Designing a minibinder against a methyl-accepting transducer protein

The target was a methyl-accepting transducer domain-containing protein from Oscillospiraceae, possibly represented here by a single domain.

Target sequence: MKELALKIRLVDEVSSAMNNIGDSGTKVIAGLENGFVNVSSEISHTSKAAAEASASIAKLSGDVTETVTQSRLLANAAENQANKLEHAAEKAREKADSDSQAASEARKFYEGLQKQLLSVDKVTEAMKDEAAQALKLSNDLDKAAQKSELKAQKAEKDAVAARNNASAVEKAALAEEKHAQELVEKVKAEEQAAEVLEKVNQEHAEVTSTVEKNIRTEDKLVDSIDEMKHAEQQVVQVLDA

Its binding site ran along two helical stretches, where leucines, valines and alanines lay among polar and charged residues. The binder was a 67-residue minibinder that met this surface with two helices and the loop between them.

Starting design: SDEDKKELIELIKKQIKRDTSISAKLKKLIKKYPTLKNFTKAAKEYIKELKDQIEIYKKVIKNKKKS

The binder's first helix followed the target from K84 to I57, and its second ran mainly along the stretch from K186 to N165. All structures and binding outcomes described here were computed, and none was measured. Each change was made to the best design so far.

The first design carried Q53→Y in the second helix, and scoring suggested far poorer binding. The glutamine had packed against target A172 and E176, forming hydrogen bonds to E176 and the A172 backbone. With tyrosine, the binder could not be placed reliably. A rigid ring was probably too bulky for this spot.

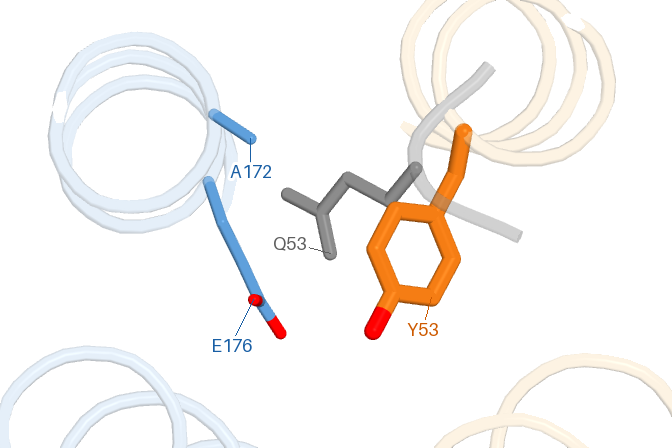
Q53→Y overlaid on the earlier pose, with the old side chain gray, the new one orange, and target A172 and E176 blue. Dashes in these pictures mark polar contacts in a single prediction; the text follows the consensus of the predictions, so the two can differ.

For A43→R, also in the second helix, the predicted outcome was a large loss of affinity. The alanine had only grazed target L183, yet the arginine variant had no dependable bound arrangement. A long, charged side chain may have found neither room nor a polar partner beside that leucine.

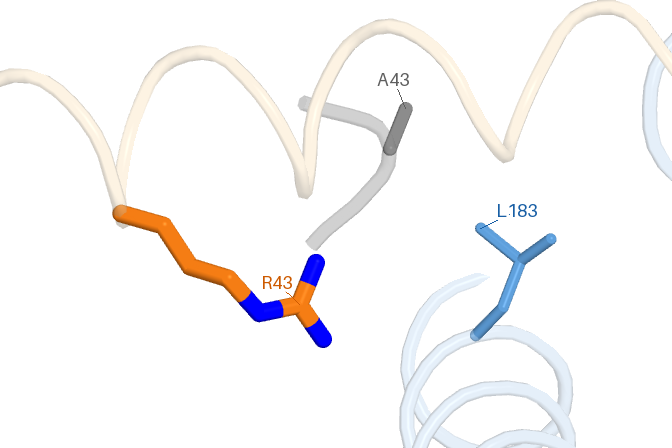
A43→R overlaid on the earlier pose, beside target L183.

Computed against the starting design, Q53→R was negative for binding. Arginine kept the packing on target A172 and E176, formed a salt bridge with E176 and hydrogen-bonded to T67 and S71. Elsewhere, binder Q15 and D19 gained hydrogen bonds to target T67, as did the backbone of binder D4 to target Q81. However, the bond to the A172 backbone disappeared, along with the packing of binder L36 on target E190. The added polar contacts apparently did not repay these losses or the cost of fitting a longer side chain.

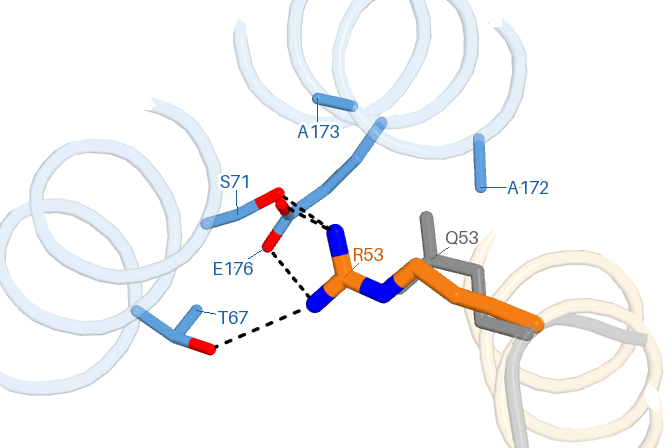
Q53→R among target T67, S71, A172, A173 and E176.

For binding to the target, K5→Y in the first helix was predicted to be strongly detrimental. The lysine had made only glancing contact with target Q81, and the variant yielded no trustworthy complex. So slight a contact did not explain the loss.

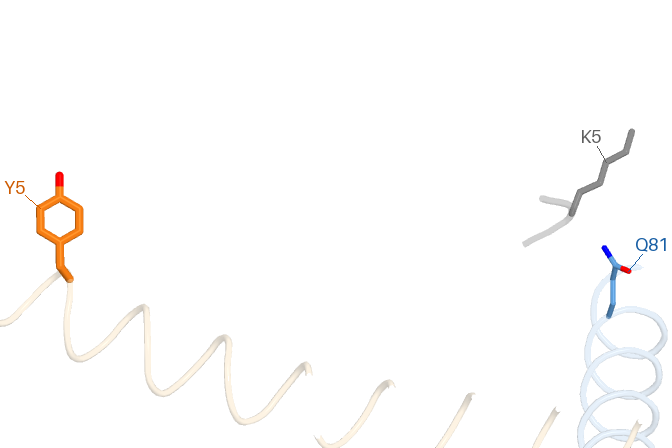
K5→Y overlaid on the earlier pose, near target Q81.

The modelled outcome of E45→Y for engagement of the target was essentially no change. This second-helix glutamate had sat near the like charge of target E182. Tyrosine removed that pairing but only brushed target H179, while binder L29 gained packing on target S56. The repulsion was perhaps weak to begin with, and E45 stayed.

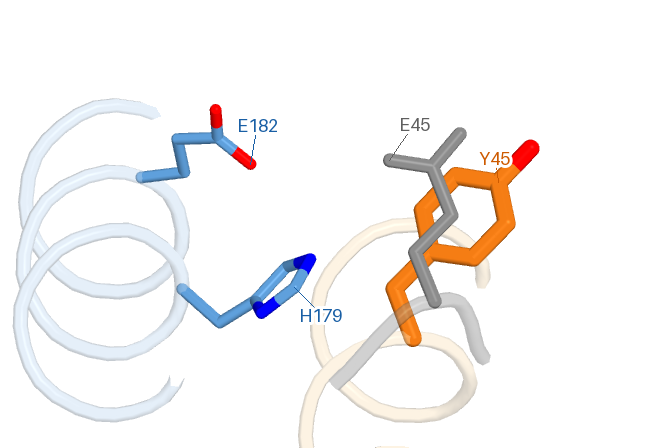
E45→Y with target H179 and E182.

Scoring L26→Y in the first helix suggested poorer binding. Leucine had rested on target L60, whereas tyrosine reached V64 and L183 as well. Binder L29 gained contact with target S56, but binder I22 lost its packing on V64. The larger ring may have crowded its neighbor or pushed a hydroxyl into nonpolar surroundings.

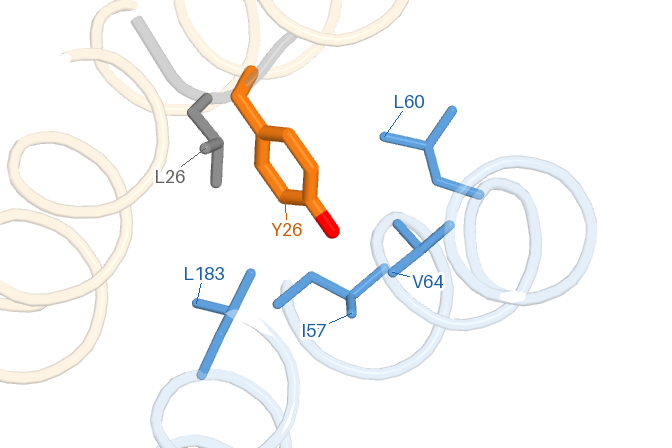
L26→Y among target I57, L60, V64 and L183.

For L36→K in the loop, the prediction was a large loss of affinity. Leucine had packed against target E190. Although lysine could in principle pair with that glutamate, no reliable binding mode emerged. The loop may have depended on a nonpolar side chain to hold its shape.

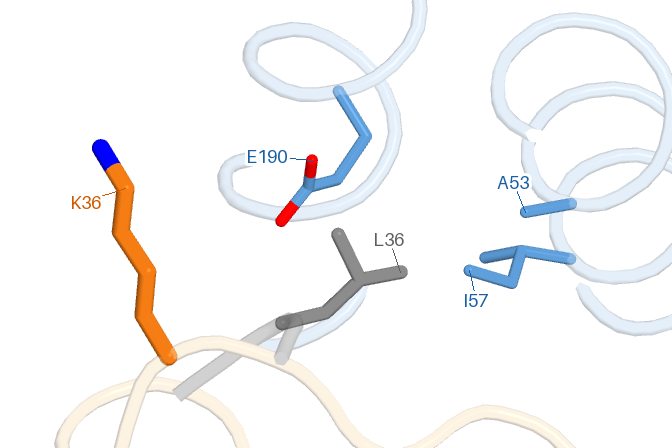
L36→K overlaid on the earlier pose, with target A53, I57 and E190.

Compared with the starting design, still the best so far, A43→G was computed to be strongly negative for binding. It removed the methyl group that had lightly touched target L183, and the binder's placement became uncertain. Glycine tends to destabilize helices, so this result and the arginine result together suggested a need for a small, helix-favoring residue.

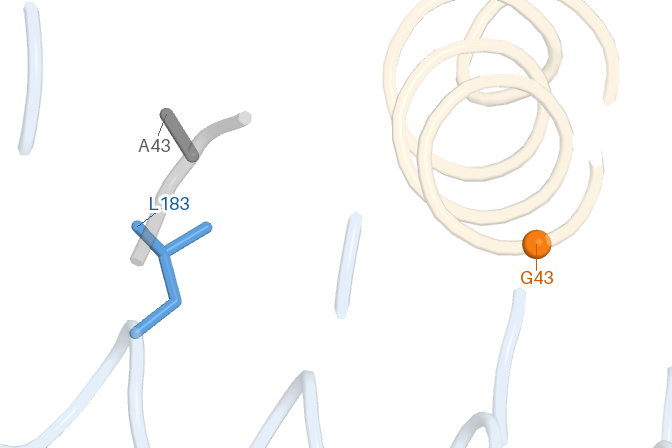
A43→G overlaid on the earlier pose, beside target L183.

For predicted binding, I12→L in the first helix was beneficial. Both isomers packed against target L74, and the new contacts appeared far away: binder L29 met target S56, and binder N38 gained packing and a backbone hydrogen bond with target E190. Leucine branches farther from the backbone and suits helices better, which may have helped the binder settle along the site. L12 was carried forward.

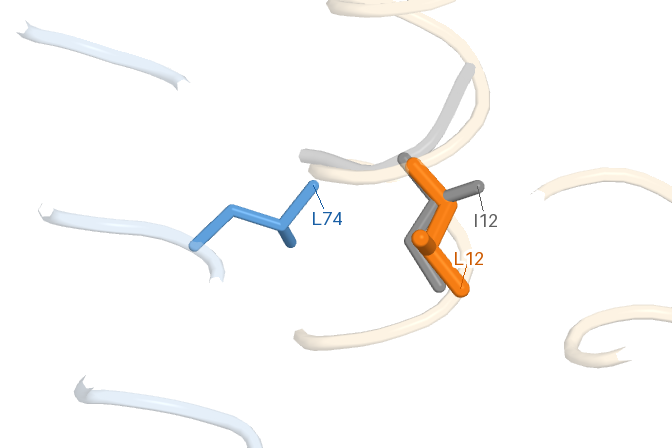
I12→L beside target L74.

The computed outcome of F39→L for engagement of the target was a large loss. Near the start of the second helix, phenylalanine had bridged both target stretches, contacting I57, L183, V187 and E190, with its backbone hydrogen-bonded to E190. The leucine variant could not be positioned with confidence, which suggested that nonpolar character alone was insufficient here.

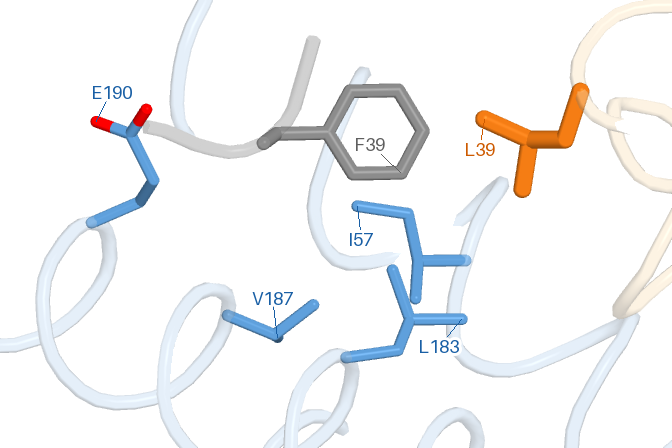
F39→L overlaid on the earlier pose, among target I57, L183, V187 and E190.

Scoring Q53→N suggested better binding. In the L12 design, the glutamine had packed on target E176 without hydrogen-bonding to it. Asparagine exchanged that packing for a hydrogen bond, while keeping both its packing and its backbone bond with target A172. Binder Q15 and D19 gained hydrogen bonds to target T67, and binder R18 packed against it, although Q15 left target Q70 and binder N38 left target E190.

Similar bonds to T67 had appeared with arginine at position 53, so they were unlikely to be the whole explanation. Across tyrosine, arginine, glutamine and asparagine, a compact amide seemed the best fit. N53 joined L12 in the best design so far.

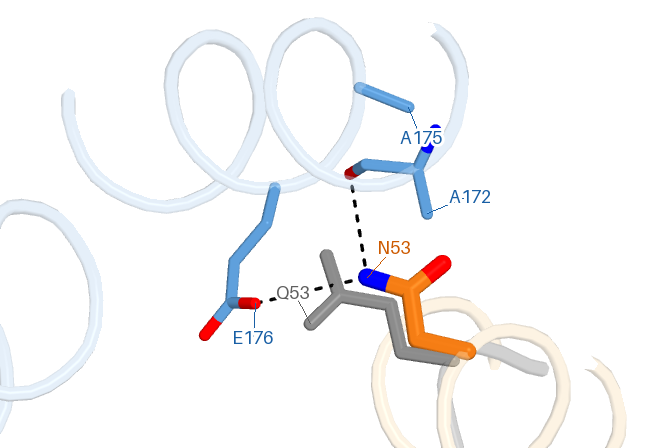
Q53→N with target A172, A175 and E176.

For F39→G, the predicted outcome was a loss of affinity. The ring's packing on target I57, L183 and V187 gave way to a backbone hydrogen bond with E190, and binder N53 lost its bond to target E176. Uncovering the nonpolar patch was the likely cost, though the contacts did not explain why glycine fared less badly than leucine had.

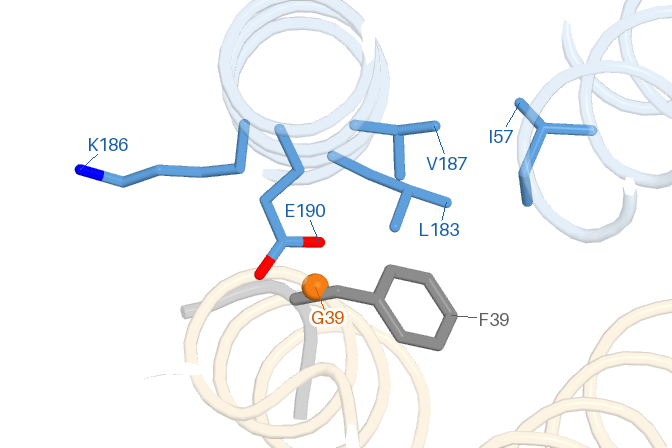
F39→G among target I57, L183, K186, V187 and E190.

Computed against the best design so far, E49→I was flat for binding. Both side chains lay against target A175 and H179 from the second helix. That contact seemed to rely on the side chain's carbon atoms more than its charge, and E49 was retained.

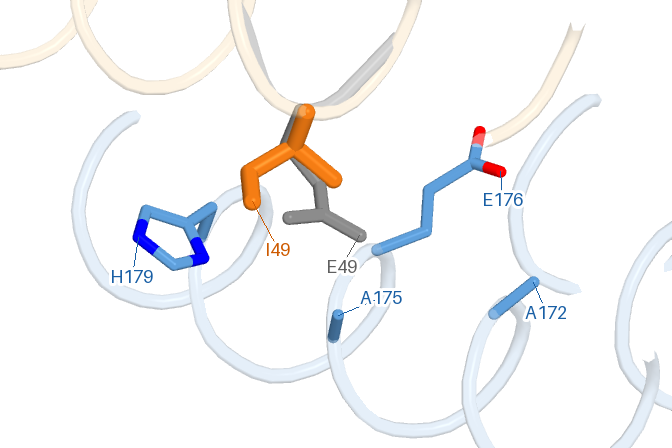
E49→I with target A172, A175, E176 and H179.

For binding to the target, D19→H in the first helix was predicted to be neutral. Aspartate had hydrogen-bonded to target T67 while lying near the like charge of E176, and histidine bonded to E176 instead. Binder Y46 lost its own bond to E176, while binder E49 gained packing there. Binder Q15 moved a hydrogen bond from target T67 to S71 and its packing from S71 to Q70. These exchanges apparently cancelled, and the change was not kept.

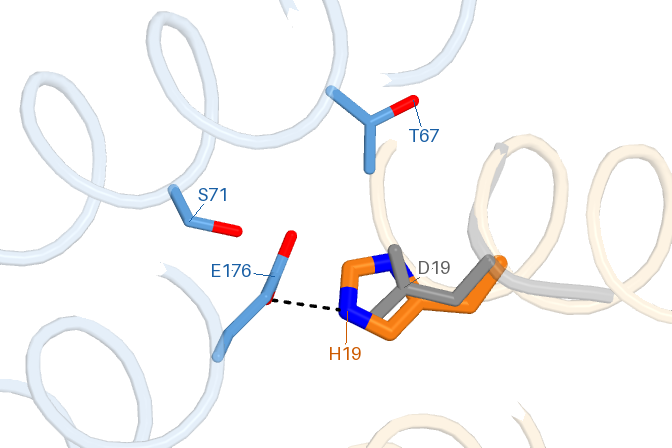
D19→H with target T67, S71 and E176.

The modelled outcome of V60→I was no appreciable change in engagement. Late in the second helix, either residue packed against target N165. The extra carbon found no new partner, and valine stayed.

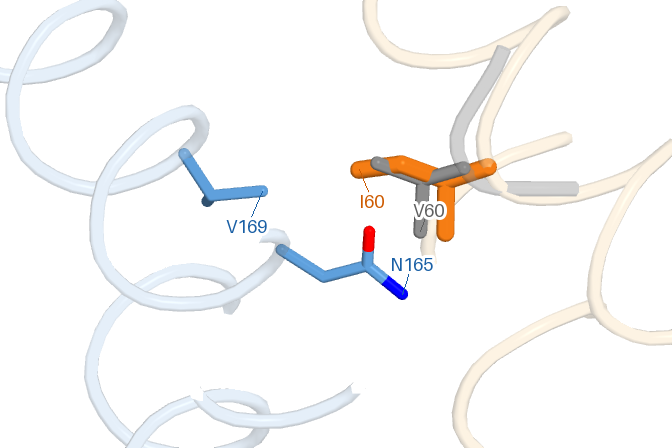
V60→I beside target N165 and V169.

Scoring E49→K suggested unchanged binding. Lysine kept the contact with target H179 but gave up A175, and binder Y46 lost its hydrogen bond to target E176. The change was not adopted, but tolerance of a reversed charge supported the idea that position 49 was permissive.

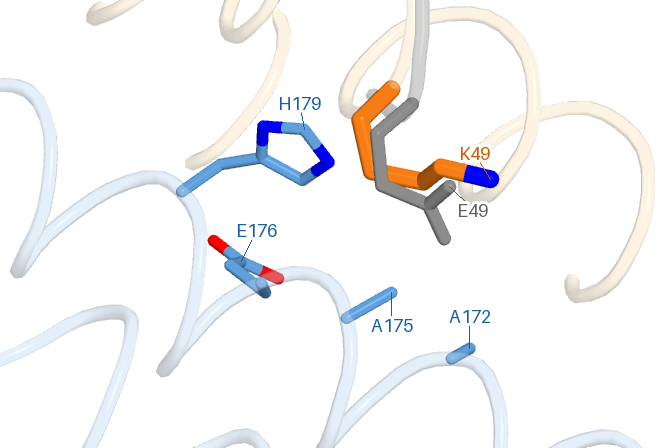
E49→K with target A172, A175, E176 and H179.

For F39→D, the predicted outcome was a large loss of affinity. Where phenylalanine had covered target I57, L183 and V187, aspartate left the complex poorly defined. A short, negative side chain was probably ill suited to a nonpolar patch bordered by target E190.

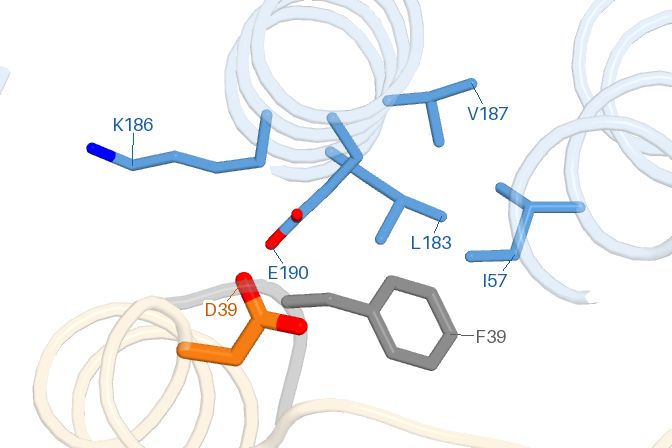
F39→D overlaid on the earlier pose, among target I57, L183, K186, V187 and E190.

Computed against the best design so far, K64→N was flat for binding. At the end of the second helix, lysine and asparagine each hydrogen-bonded to target Q81. The positive charge seemed unnecessary for this neutral partner, but removing it offered no gain, so K64 remained.

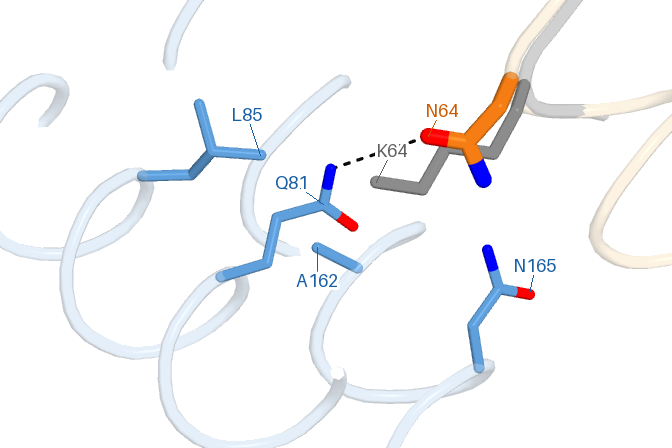
K64→N with target Q81, L85, A162 and N165.

The best design overall combined I12→L and Q53→N. It was predicted to bind far better than the starting design, and its interface was modelled with confidence.

Final design: SDEDKKELIELLKKQIKRDTSISAKLKKLIKKYPTLKNFTKAAKEYIKELKDNIEIYKKVIKNKKKS

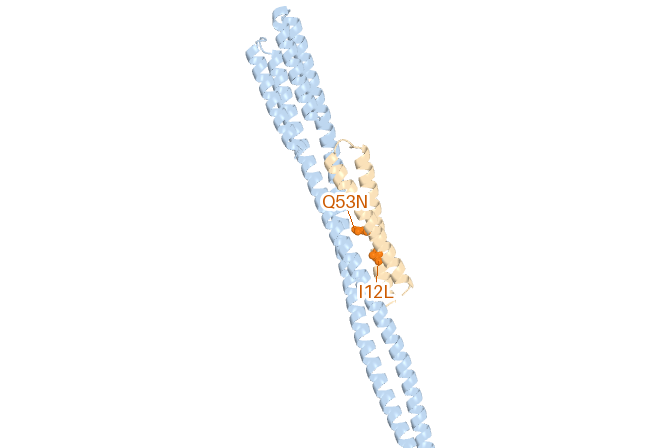
The final complex, with the target pale blue, the binder pale orange, and the changed side chains L12 and N53 as orange spheres.

For this target, the predictions favored nonpolar packing spread along the site. Binder F39 covered target I57, L183 and V187, and its aromatic ring outperformed every replacement tried. Leucine was preferred at binder position 12 against target L74, at 26 against L60 and at 36 against E190, while position 43 favored alanine. Position 53 favored a short amide able to hydrogen-bond to both target E176 and the A172 backbone. Binder Q15, I22, Y46 and Y57 also made broad contacts, although they were never varied.

The predictions argued against bulkier residues at binder positions 26, 43 and 53, charge at 36, 39 and 43, glycine at 39 and 43, and tyrosine in place of K5. Positions 19, 45, 49, 60 and 64 tolerated the changes tried without benefit, even where a like-charge pairing was removed. What the predictions rewarded was keeping a side chain's chemistry while adjusting its shape or length.